Client: How does an antibody grip a surface where arginines and lysines lie among exposed hydrophobic side chains? My target is a YlxR domain-containing protein from a Chloroflexota bacterium.

Target: MTKSRHIPLRSCIACGLKIPKRQLIRIVNTEQSSVTVDIVGREPGRGAYVCRSPNCWGQVFEKGILDRTFKQRISTKDLEPIRTYYQENVARQDS

Starting Fv: VH: EVKLEESGAELVRPGASVTLSCAASGYTFTDYYMHWVKQPPVGGLEWIGTLDPENGDTAYNQNFKGRATLTADKSSSTAYMELRSLTSEDSAVYYCTRLPVVDDDDDEDYYFDYWGQGTSVTVSS VL: DIQMTQSPSSLSASLGGKVTITCQSSQDVKGKVGWYQHKPGKGPRLLIHYSSRLAPDIPSRFSGSGSGRDYSFSISNLEPEDTATYYCLQLLGSGSTFGAGTKLELK

A model of the two together, with the target as the first chain:
């Protein structure tokens, strides 16, 4: 049994809230230049973290924050898997 | 002792749904992702999806997206998989298995170390 | 999707001998490959993790190696209990992919 389960803190790219990374959703620009949600947080590539707030996700989709974070242009088509994940898993707050 | 105890065998009709359970004991339930794996009678193992039991986050194999739902109950340390719209192709043994939630640097512990015994699902034609 | 191409699909071998099974991934999986033994009526059993590391309580006659896209698994000094199906598995990210499996029979 490992002695430590220390989970590093990360900042939300929209609001700056610094909390354990497991409580944020990681968006990764993979080594294959694919932008996707990374549930377990270990996909190779540059990561960006977003808290679960609808306001923060709105900013991510509207303000080009990912373009700056990943240092590349992220098209509307490239964002569709991310938008779908948000709509299906984050925006649904009725459980 | 770590134990993943799966629910009993299921006999179901085509078009029905089934919910399988995986009761964990001997460890802190929320320290591990829970994964589900299918073993058809012919062919190899197929990963179904993962669930983070702390926050409910899931990821699915595209072959199961829309038909499988993974959930967990922290108070009972039990993971669940619902399979919907069953066909004879869903007849299989289904396993749960755990994967530690670890730091980015901790590759030594990142593997499926314990598996349930499997739940047989038979979909009658 | 990361594909794991495992070969051969089946093997026949003699007691005391050695066999080697390979897996090739469709992209670099950075050594994050495990090898599992599966027998009917039981859950899979981990043998090797992180391409070459022996799992707890697994005999050293099991071994693994590889990097990048190319991985190998070997069993030496074969025993009757080694009759089983063997799978490679990649664990690079949030998804996982098994190889198609190799059925080992002892003569």
């Amino acid at each position: 049994m490992t002695k430590s389960r220390h989970i590093p803190l990360r900042s939300c790219i929209a609001c700056g809230l610094k909390i354990p990374k497991r409580q944020l959703i990681r968006i990764v620009n993979t080594e294959q230049s694919s932008v996707t949600v990374d549930i377990v947080g270990r996909e190779p590539g540059r990561g960006a973290y977003v808290c679960r707030s609808p306001n923060c996700w709105g900013q991510v989709f509207e303000k080009g924050i990912l373009d700056r974070t990943f240092k590349q242009r992220i098209s509307t088509k490239d964002l569709e898997p991310i938008r779908t994940y948000y709509q299906e898993n984050v925006a649904r707050q009725d459980s | 002792e770590v134990k993943l105890e799966e629910s009993g065998a299921e006999l179901v009709r085509p078009g029905a749904s089934v919910t399988l359970s995986c009761a964990a004991s001997g460890y802190t339930f929320t320290d591990y992702y829970m994964h589900w794996v299918k073993q058809p009678p012919v062919g190899g193992l197929e990963w179904i999806g993962t669930l983070d039991p702390e926050n409910g986050d899931t990821a699915y194999n595209q072959n199961f997206k829309g038909r499988a739902t993974l959930t967990a109950d922290k108070s009972s340390s039990t993971a669940y998989m619902e399979l919907r719209s069953l066909t004879s192709e869903d007849s299989a043994v289904y396993y749960c298995t755990r994967l530690p939630v670890v730091d980015d640097d901790d590759d030594e512990d990142y593997y499926f170390d314990y598996w349930g015994q499997g739940t047989s699902v038979t979909v009658s034609s | 999707d990361i594909q794991m191409t495992q070969s051969p699909s089946s093997l026949s071998a003699s007691l005391g001998g050695k066999v080697t099974i390979t897996c090739q991934s469709s992209q670099d999986v950075k050594g994050k490959v495990g090898w599992y033994q599966h027998k009917p009526g039981k859950g899979p059993r981990l043998l090797i993790h992180y391409s070459s590391r022996l799992a707890p309580d697994i005999p050293s006659r099991f071994s693994g190696s590889g990097s990048g896209r190319d991985y190998s698994f070997s069993i030496s000094n074969l025993e009757p209990e080694d009759t089983a199906t063997y799978y490679c598995l990649q664990l690079l990210g949030s998804g996982s992919t098994f190889g198609a499996g190799t059925k080992l029979e002892l003569k």

Consultant: Covering charges costs them water, so their new partners matter. The structures and binding effects here are a model's informed guesses, not measurements. Numbering runs sequentially along each chain.

Initially, VH D52, D57 and D107 pair with target R22, R52 and R42, respectively. VH Y33 rests against target V40, and VL L92 against target P44. Each variant is compared with the template, the best design so far.

Client: Quick check on VH V101→L with VL L92→I: gain, loss, or wash?

Consultant: A predicted loss. In the template, these residues contact target R22 and P44, respectively. The variant has no reliable modelled placement, so contacts cannot explain the result, and neither substitution can be singled out.

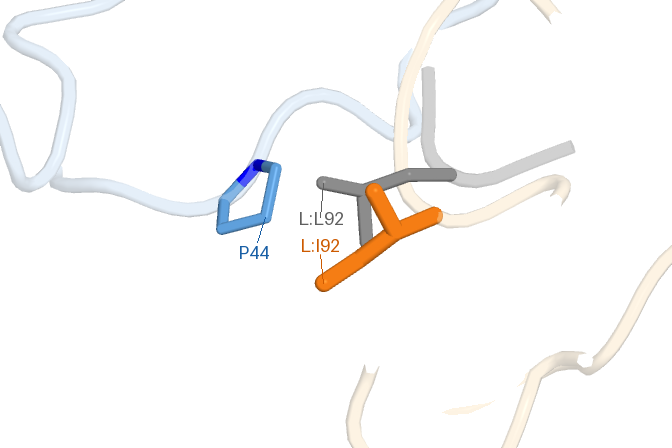
VL L92→I near target P44, with the old side chain gray, the new one orange and target residues blue. Throughout, dashed lines are the polar contacts of just the one model drawn; some don't hold up in repeat predictions, and the text doesn't count them.

Client: Explain what VH N55→Q does to binding.

Consultant: It enhances predicted binding and enters the template. In CDR-H2, asparagine hydrogen-bonds to the backbone of target R22. Glutamine instead lies against target R52 and bonds through its own backbone to target Q93. Its extra reach may help, although VH Y33's hydrogen bond and VL S94's packing with target V40 disappear.

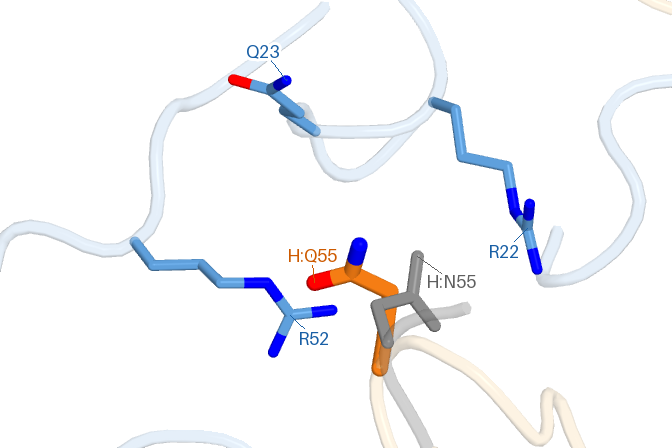
VH N55→Q with target R22, Q23 and R52.

Client: Suppose VL L92→Q goes in. What happens?

Consultant: Predicted binding decreases. This CDR-L3 position still meets target P44, but a polar amide is probably a poorer partner than leucine for proline's hydrocarbon ring.

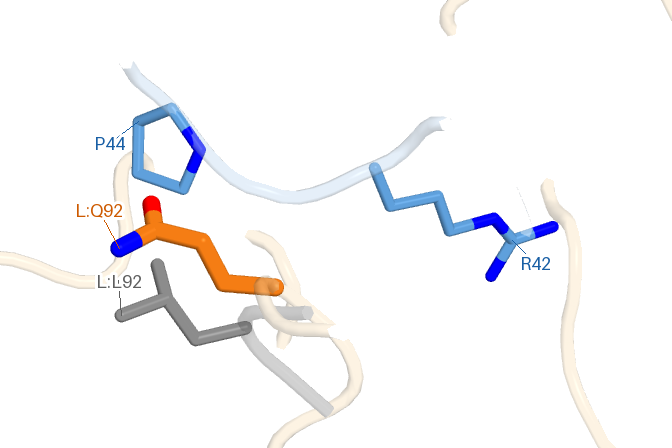
VL L92→Q with target R42 and P44.

Client: Does VH D57→H improve complementarity?

Consultant: No, modelled binding worsens. The CDR-H2 aspartate forms a salt bridge with target R52, hydrogen-bonds to Y85 and contacts I39 and N89. Histidine touches target I25 and I39 and hydrogen-bonds to R52. Losing the charge pair plausibly hurts. Elsewhere, the lost target V40 contacts return while the Q93 bond goes.

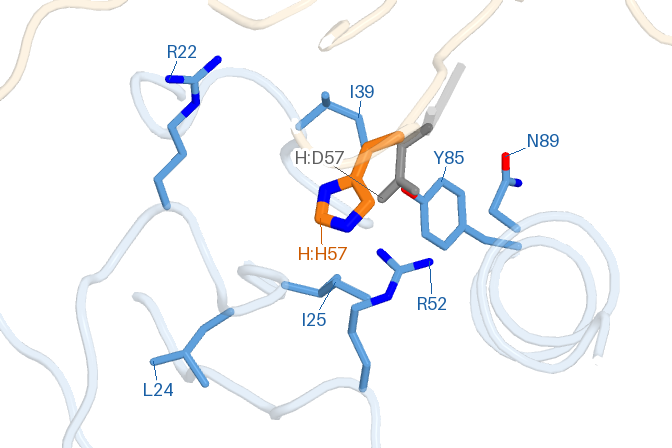
VH D57→H with target I25, I39, R52, Y85 and N89.

Client: What is the net effect of VL L92→W?

Consultant: A large predicted loss. Tryptophan still contacts target P44, but the salt bridge from VL K30 to target E31 breaks. The bulky ring may disturb its neighbours.

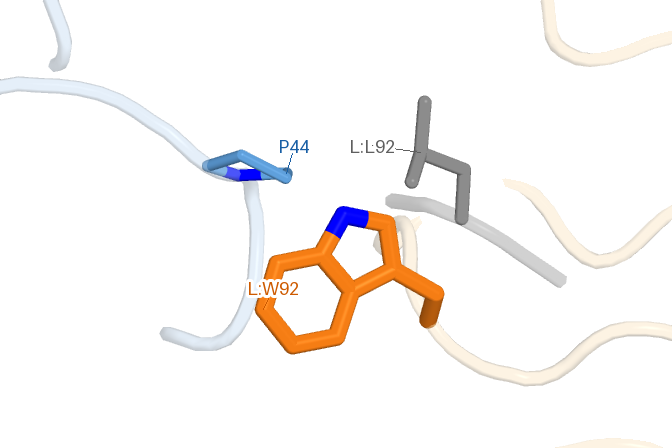
VL L92→W beside target P44.

Client: What's the verdict on VH D105→Y with VH D106→L?

Consultant: Neutral: predicted binding is about the same, so the template stays. In CDR-H3, D105 only grazes target R42, and D106 bonds to it through the binder's backbone. Neither replacement holds a lasting contact, suggesting these two acidic side chains contribute little in this template.

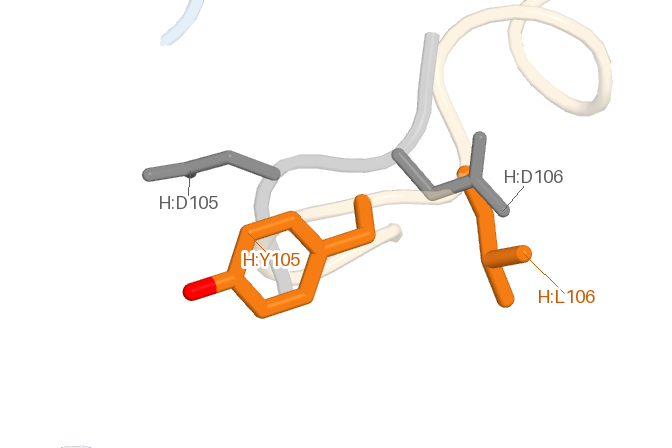
VH D105→Y and D106→L, with the old binder laid onto the new pose.

Client: VH Y33→D with VL G93→R: gain, loss, or wash?

Consultant: A large predicted loss. The CDR-H1 tyrosine sits against target V40, while the CDR-L3 glycine skims target V40, R42 and E43. Lost packing or added bulk could be responsible, but the variant's binding geometry is too uncertain to tell.

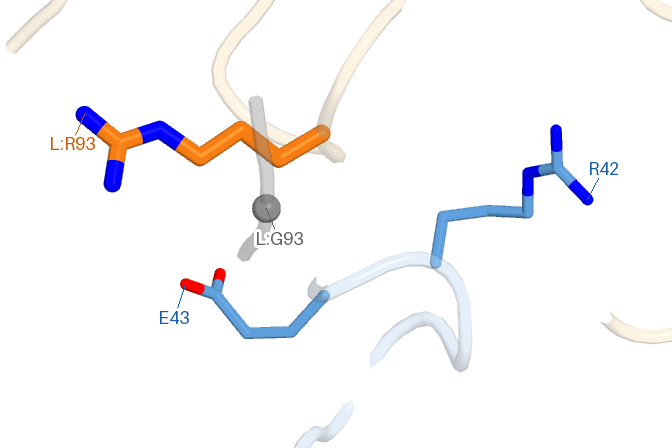
VL G93→R with target R42 and E43.

Client: Explain what VH Y33→P does.

Consultant: It greatly impairs predicted binding, and no dependable arrangement emerges. Proline removes the aromatic ring lying against target V40 and constrains the backbone; either might matter.

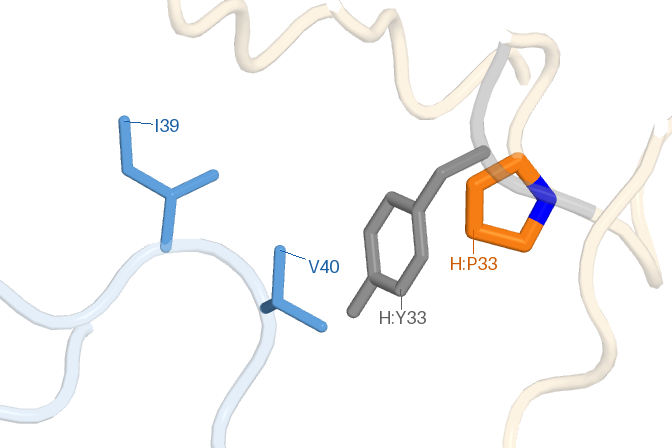
VH Y33→P with target I39 and V40.

Client: If VH D107→V is introduced, what happens?

Consultant: Binding is expected to decrease. The CDR-H3 salt bridge to target R42 gives way to a glancing contact, and VH Q55 loses its bond to target Q93. Those losses need not be the cause: a branched, nonpolar side chain may simply suit this polar loop poorly.

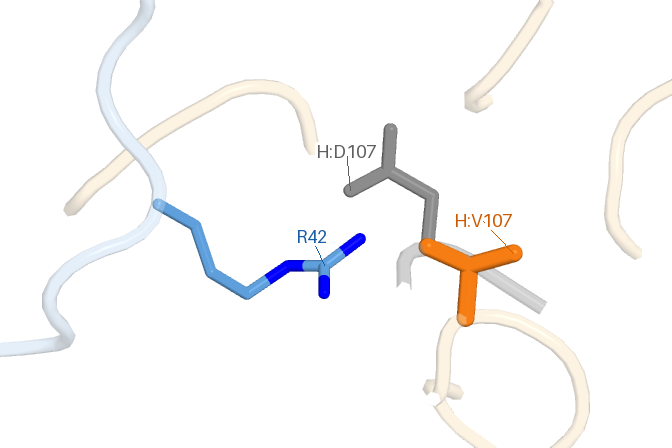
VH D107→V beside target R42.

Client: Does VH Q55→L with VH G56→V improve the fit?

Consultant: No, computed binding worsens sharply. In the template, glutamine engages target R52 and Q93, and glycine brushes target N89 and Q93. CDR-H2 may need glycine's flexibility, but the substitutions come together and yield no trustworthy complex to inspect.

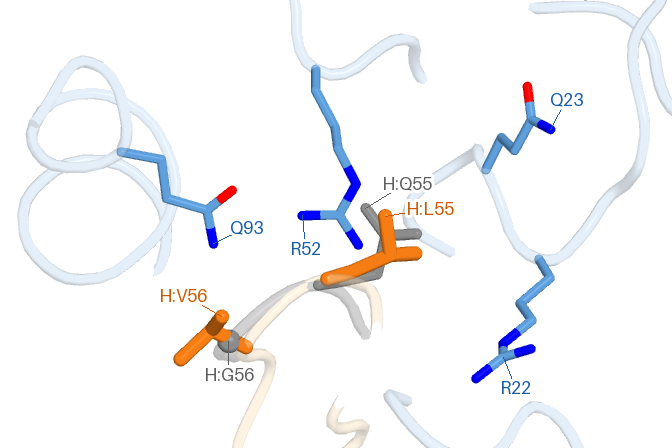
VH Q55→L and G56→V with target R22, Q23, R52 and Q93.

Client: What is the net effect of VH Y33→N?

Consultant: A net loss in predicted binding. Asparagine scarcely reaches target R22 and V40, and VH Q55's bond to target Q93 goes. Tyrosine's broad ring probably covers the valine as a small amide cannot.

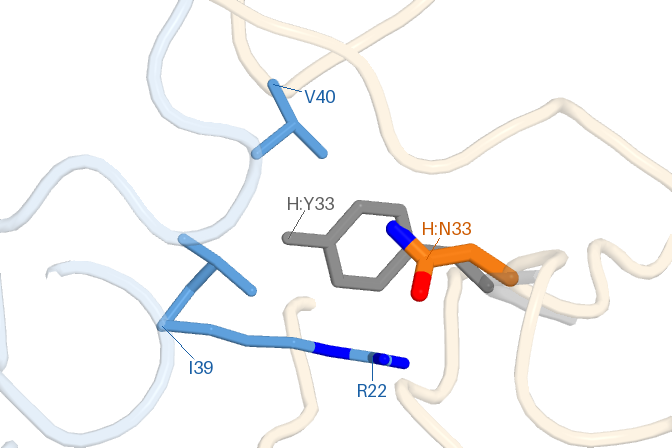
VH Y33→N with target R22, I39 and V40.

Client: What's the verdict on VL L92→S?

Consultant: Unfavourable, with much weaker predicted binding. Serine makes only marginal contact with target R42, E43 and P44. It seems too small and polar to replace leucine against the proline.

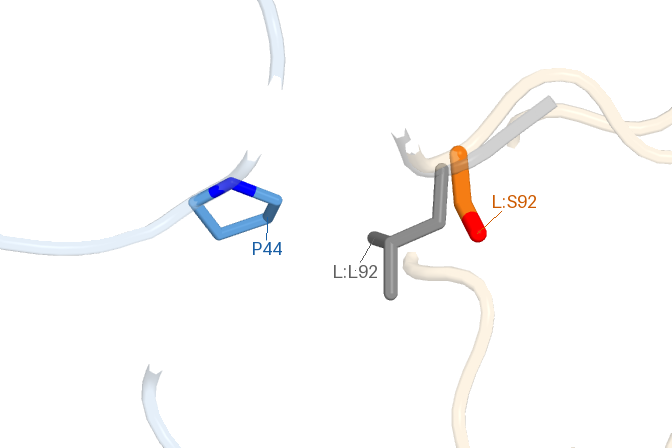
VL L92→S beside target P44.

Client: Quick check on VH D107→Q: gain, loss, or wash?

Consultant: A predicted wash, so aspartate stays. As with valine, the salt bridge to target R42 and VH Q55's bond to target Q93 vanish. Those contacts therefore don't explain the difference between the two variants; retaining polarity may matter more than retaining charge.

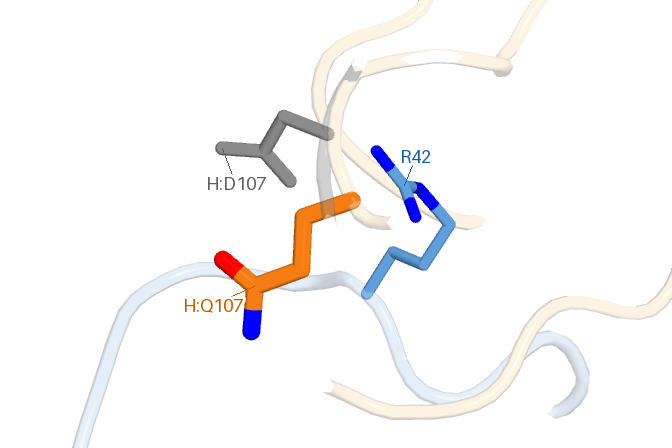
VH D107→Q beside target R42.

Client: Explain what VH D57→Y with VH D103→Q does.

Consultant: The pair impairs modelled binding. Tyrosine contacts target Q23, I25, I39 and R52, hydrogen-bonding to R52 and the Q23 backbone, while VH position 103 keeps touching target P8. However, the salt bridges to target R52 and R42 and the bond to Q93 disappear. New contacts here and elsewhere apparently fail to compensate, though neither substitution alone can be blamed.

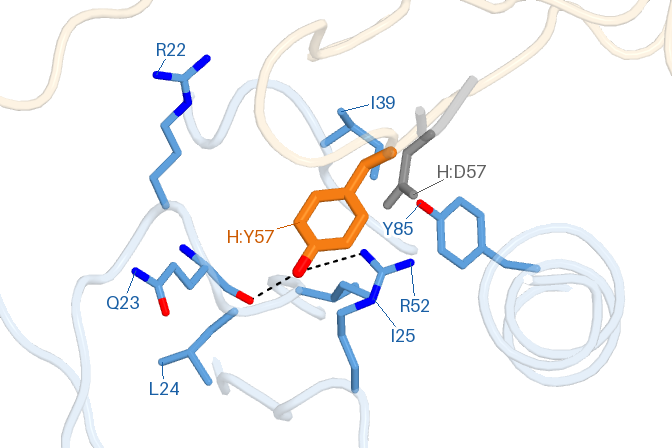
VH D57→Y with target Q23, I25, I39, R52 and Y85.

Client: Suppose VH V102→D goes in. What happens?

Consultant: Predicted binding increases, and this becomes the template. The CDR-H3 valine hardly engages target R5, K21 and R42, whereas aspartate forms a salt bridge with K21. The likely benefit is a negative charge where a hydrophobic group faced basic neighbours.

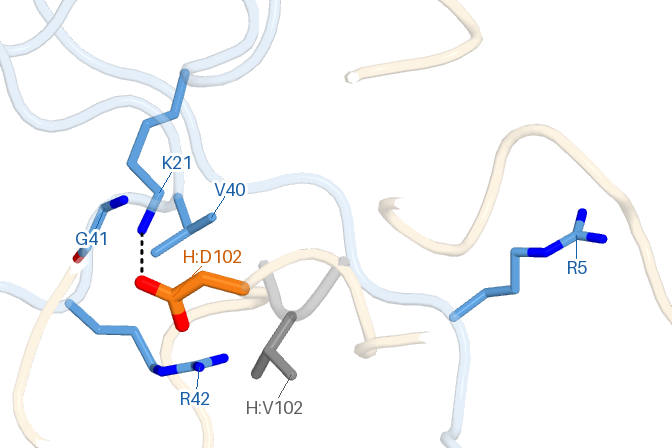
VH V102→D with target R5, K21 and R42.

Client: Does VL L92→Y improve complementarity?

Consultant: No, predicted binding is far worse. Tyrosine still meets target P44, but VL K30 loses both its salt bridge to target E31 and its own contact with P44. As with tryptophan, an aromatic ring seems to crowd this corner.

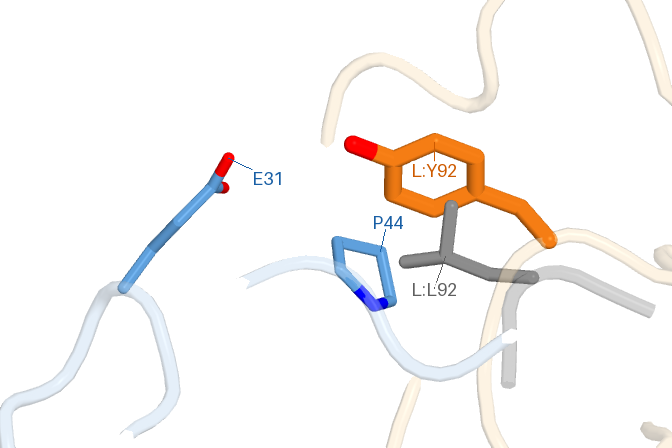
VL L92→Y with target E31 and P44.

Client: What is the net effect of VH D52→L with VH Q55→F?

Consultant: A predicted net gain, and both enter the template. Leucine gives up the salt bridge to target R22 and only brushes target R52. Phenylalanine lies against target Q23 and R52, keeping the backbone bond to Q93. Target R22 now pairs with VH D103 and VH D31, which leaves target R5, and VH Y33 gains contact with target I39. Added packing and replacement charge partners may together explain the gain.

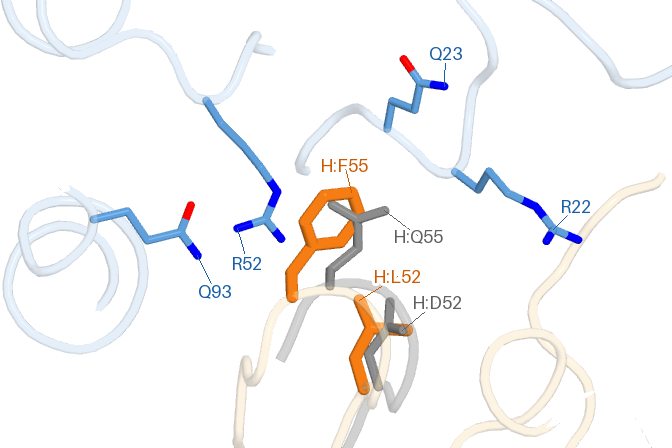
VH D52→L and Q55→F with target R22, Q23, R52 and Q93.

Client: What's the verdict on VH F55→L?

Consultant: Unfavourable, with weaker predicted binding. Leucine preserves the contacts with target R52 and Q93 but loses Q23. Phenylalanine's flat ring probably spans this patch better.

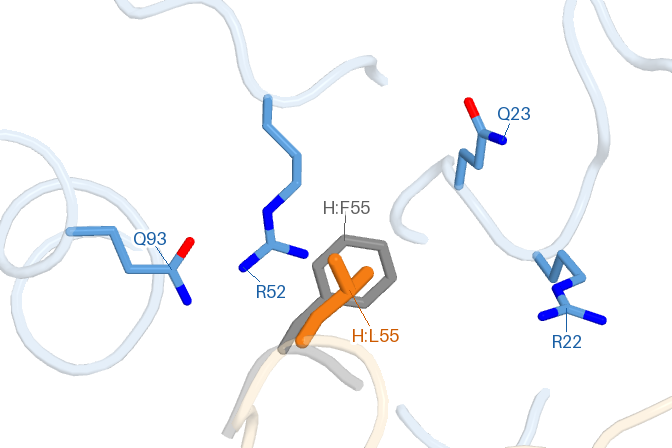
VH F55→L with target R22, Q23, R52 and Q93.

Client: Which design comes out best overall?

Consultant: This one: VH: EVKLEESGAELVRPGASVTLSCAASGYTFTDYYMHWVKQPPVGGLEWIGTLLPEFGDTAYNQNFKGRATLTADKSSSTAYMELRSLTSEDSAVYYCTRLPVDDDDDDEDYYFDYWGQGTSVTVSS VL: DIQMTQSPSSLSASLGGKVTITCQSSQDVKGKVGWYQHKPGKGPRLLIHYSSRLAPDIPSRFSGSGSGRDYSFSISNLEPEDTATYYCLQLLGSGSTFGAGTKLELK

It carries VH D52→L, N55→F (by way of glutamine) and V102→D, with VL unchanged. It is predicted to bind far better than the starting Fv, with a confidently modelled interface.

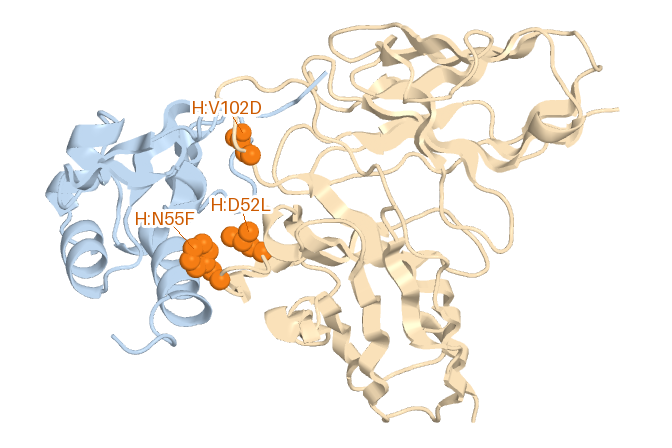
The final complex, with the target pale blue, the binder pale orange and side chains differing from the start as orange spheres.

Client: So what does this target want from a binder?

Consultant: The predictions favour carboxylates facing its basic residues: VH D57 at target R52, VH D102 at target K21, and VH D31 and D103 at target R22. Not every acid is essential. VH position 107 tolerates glutamine, and VH D105, which finally pairs with target R10, is replaceable along with VH D106 in an earlier template.

They also favour well-sized hydrophobic partners: aromatic VH F55 across target Q23 and R52, aromatic VH Y33 over target I39 and V40, and VL L92 on target P44, leaving room for VL K30 to reach target E31.

They argue against polar or aromatic replacements for VL L92, removing the ring at VH 33 or 55, giving up the negative charge at VH 57, and valine at VH 107.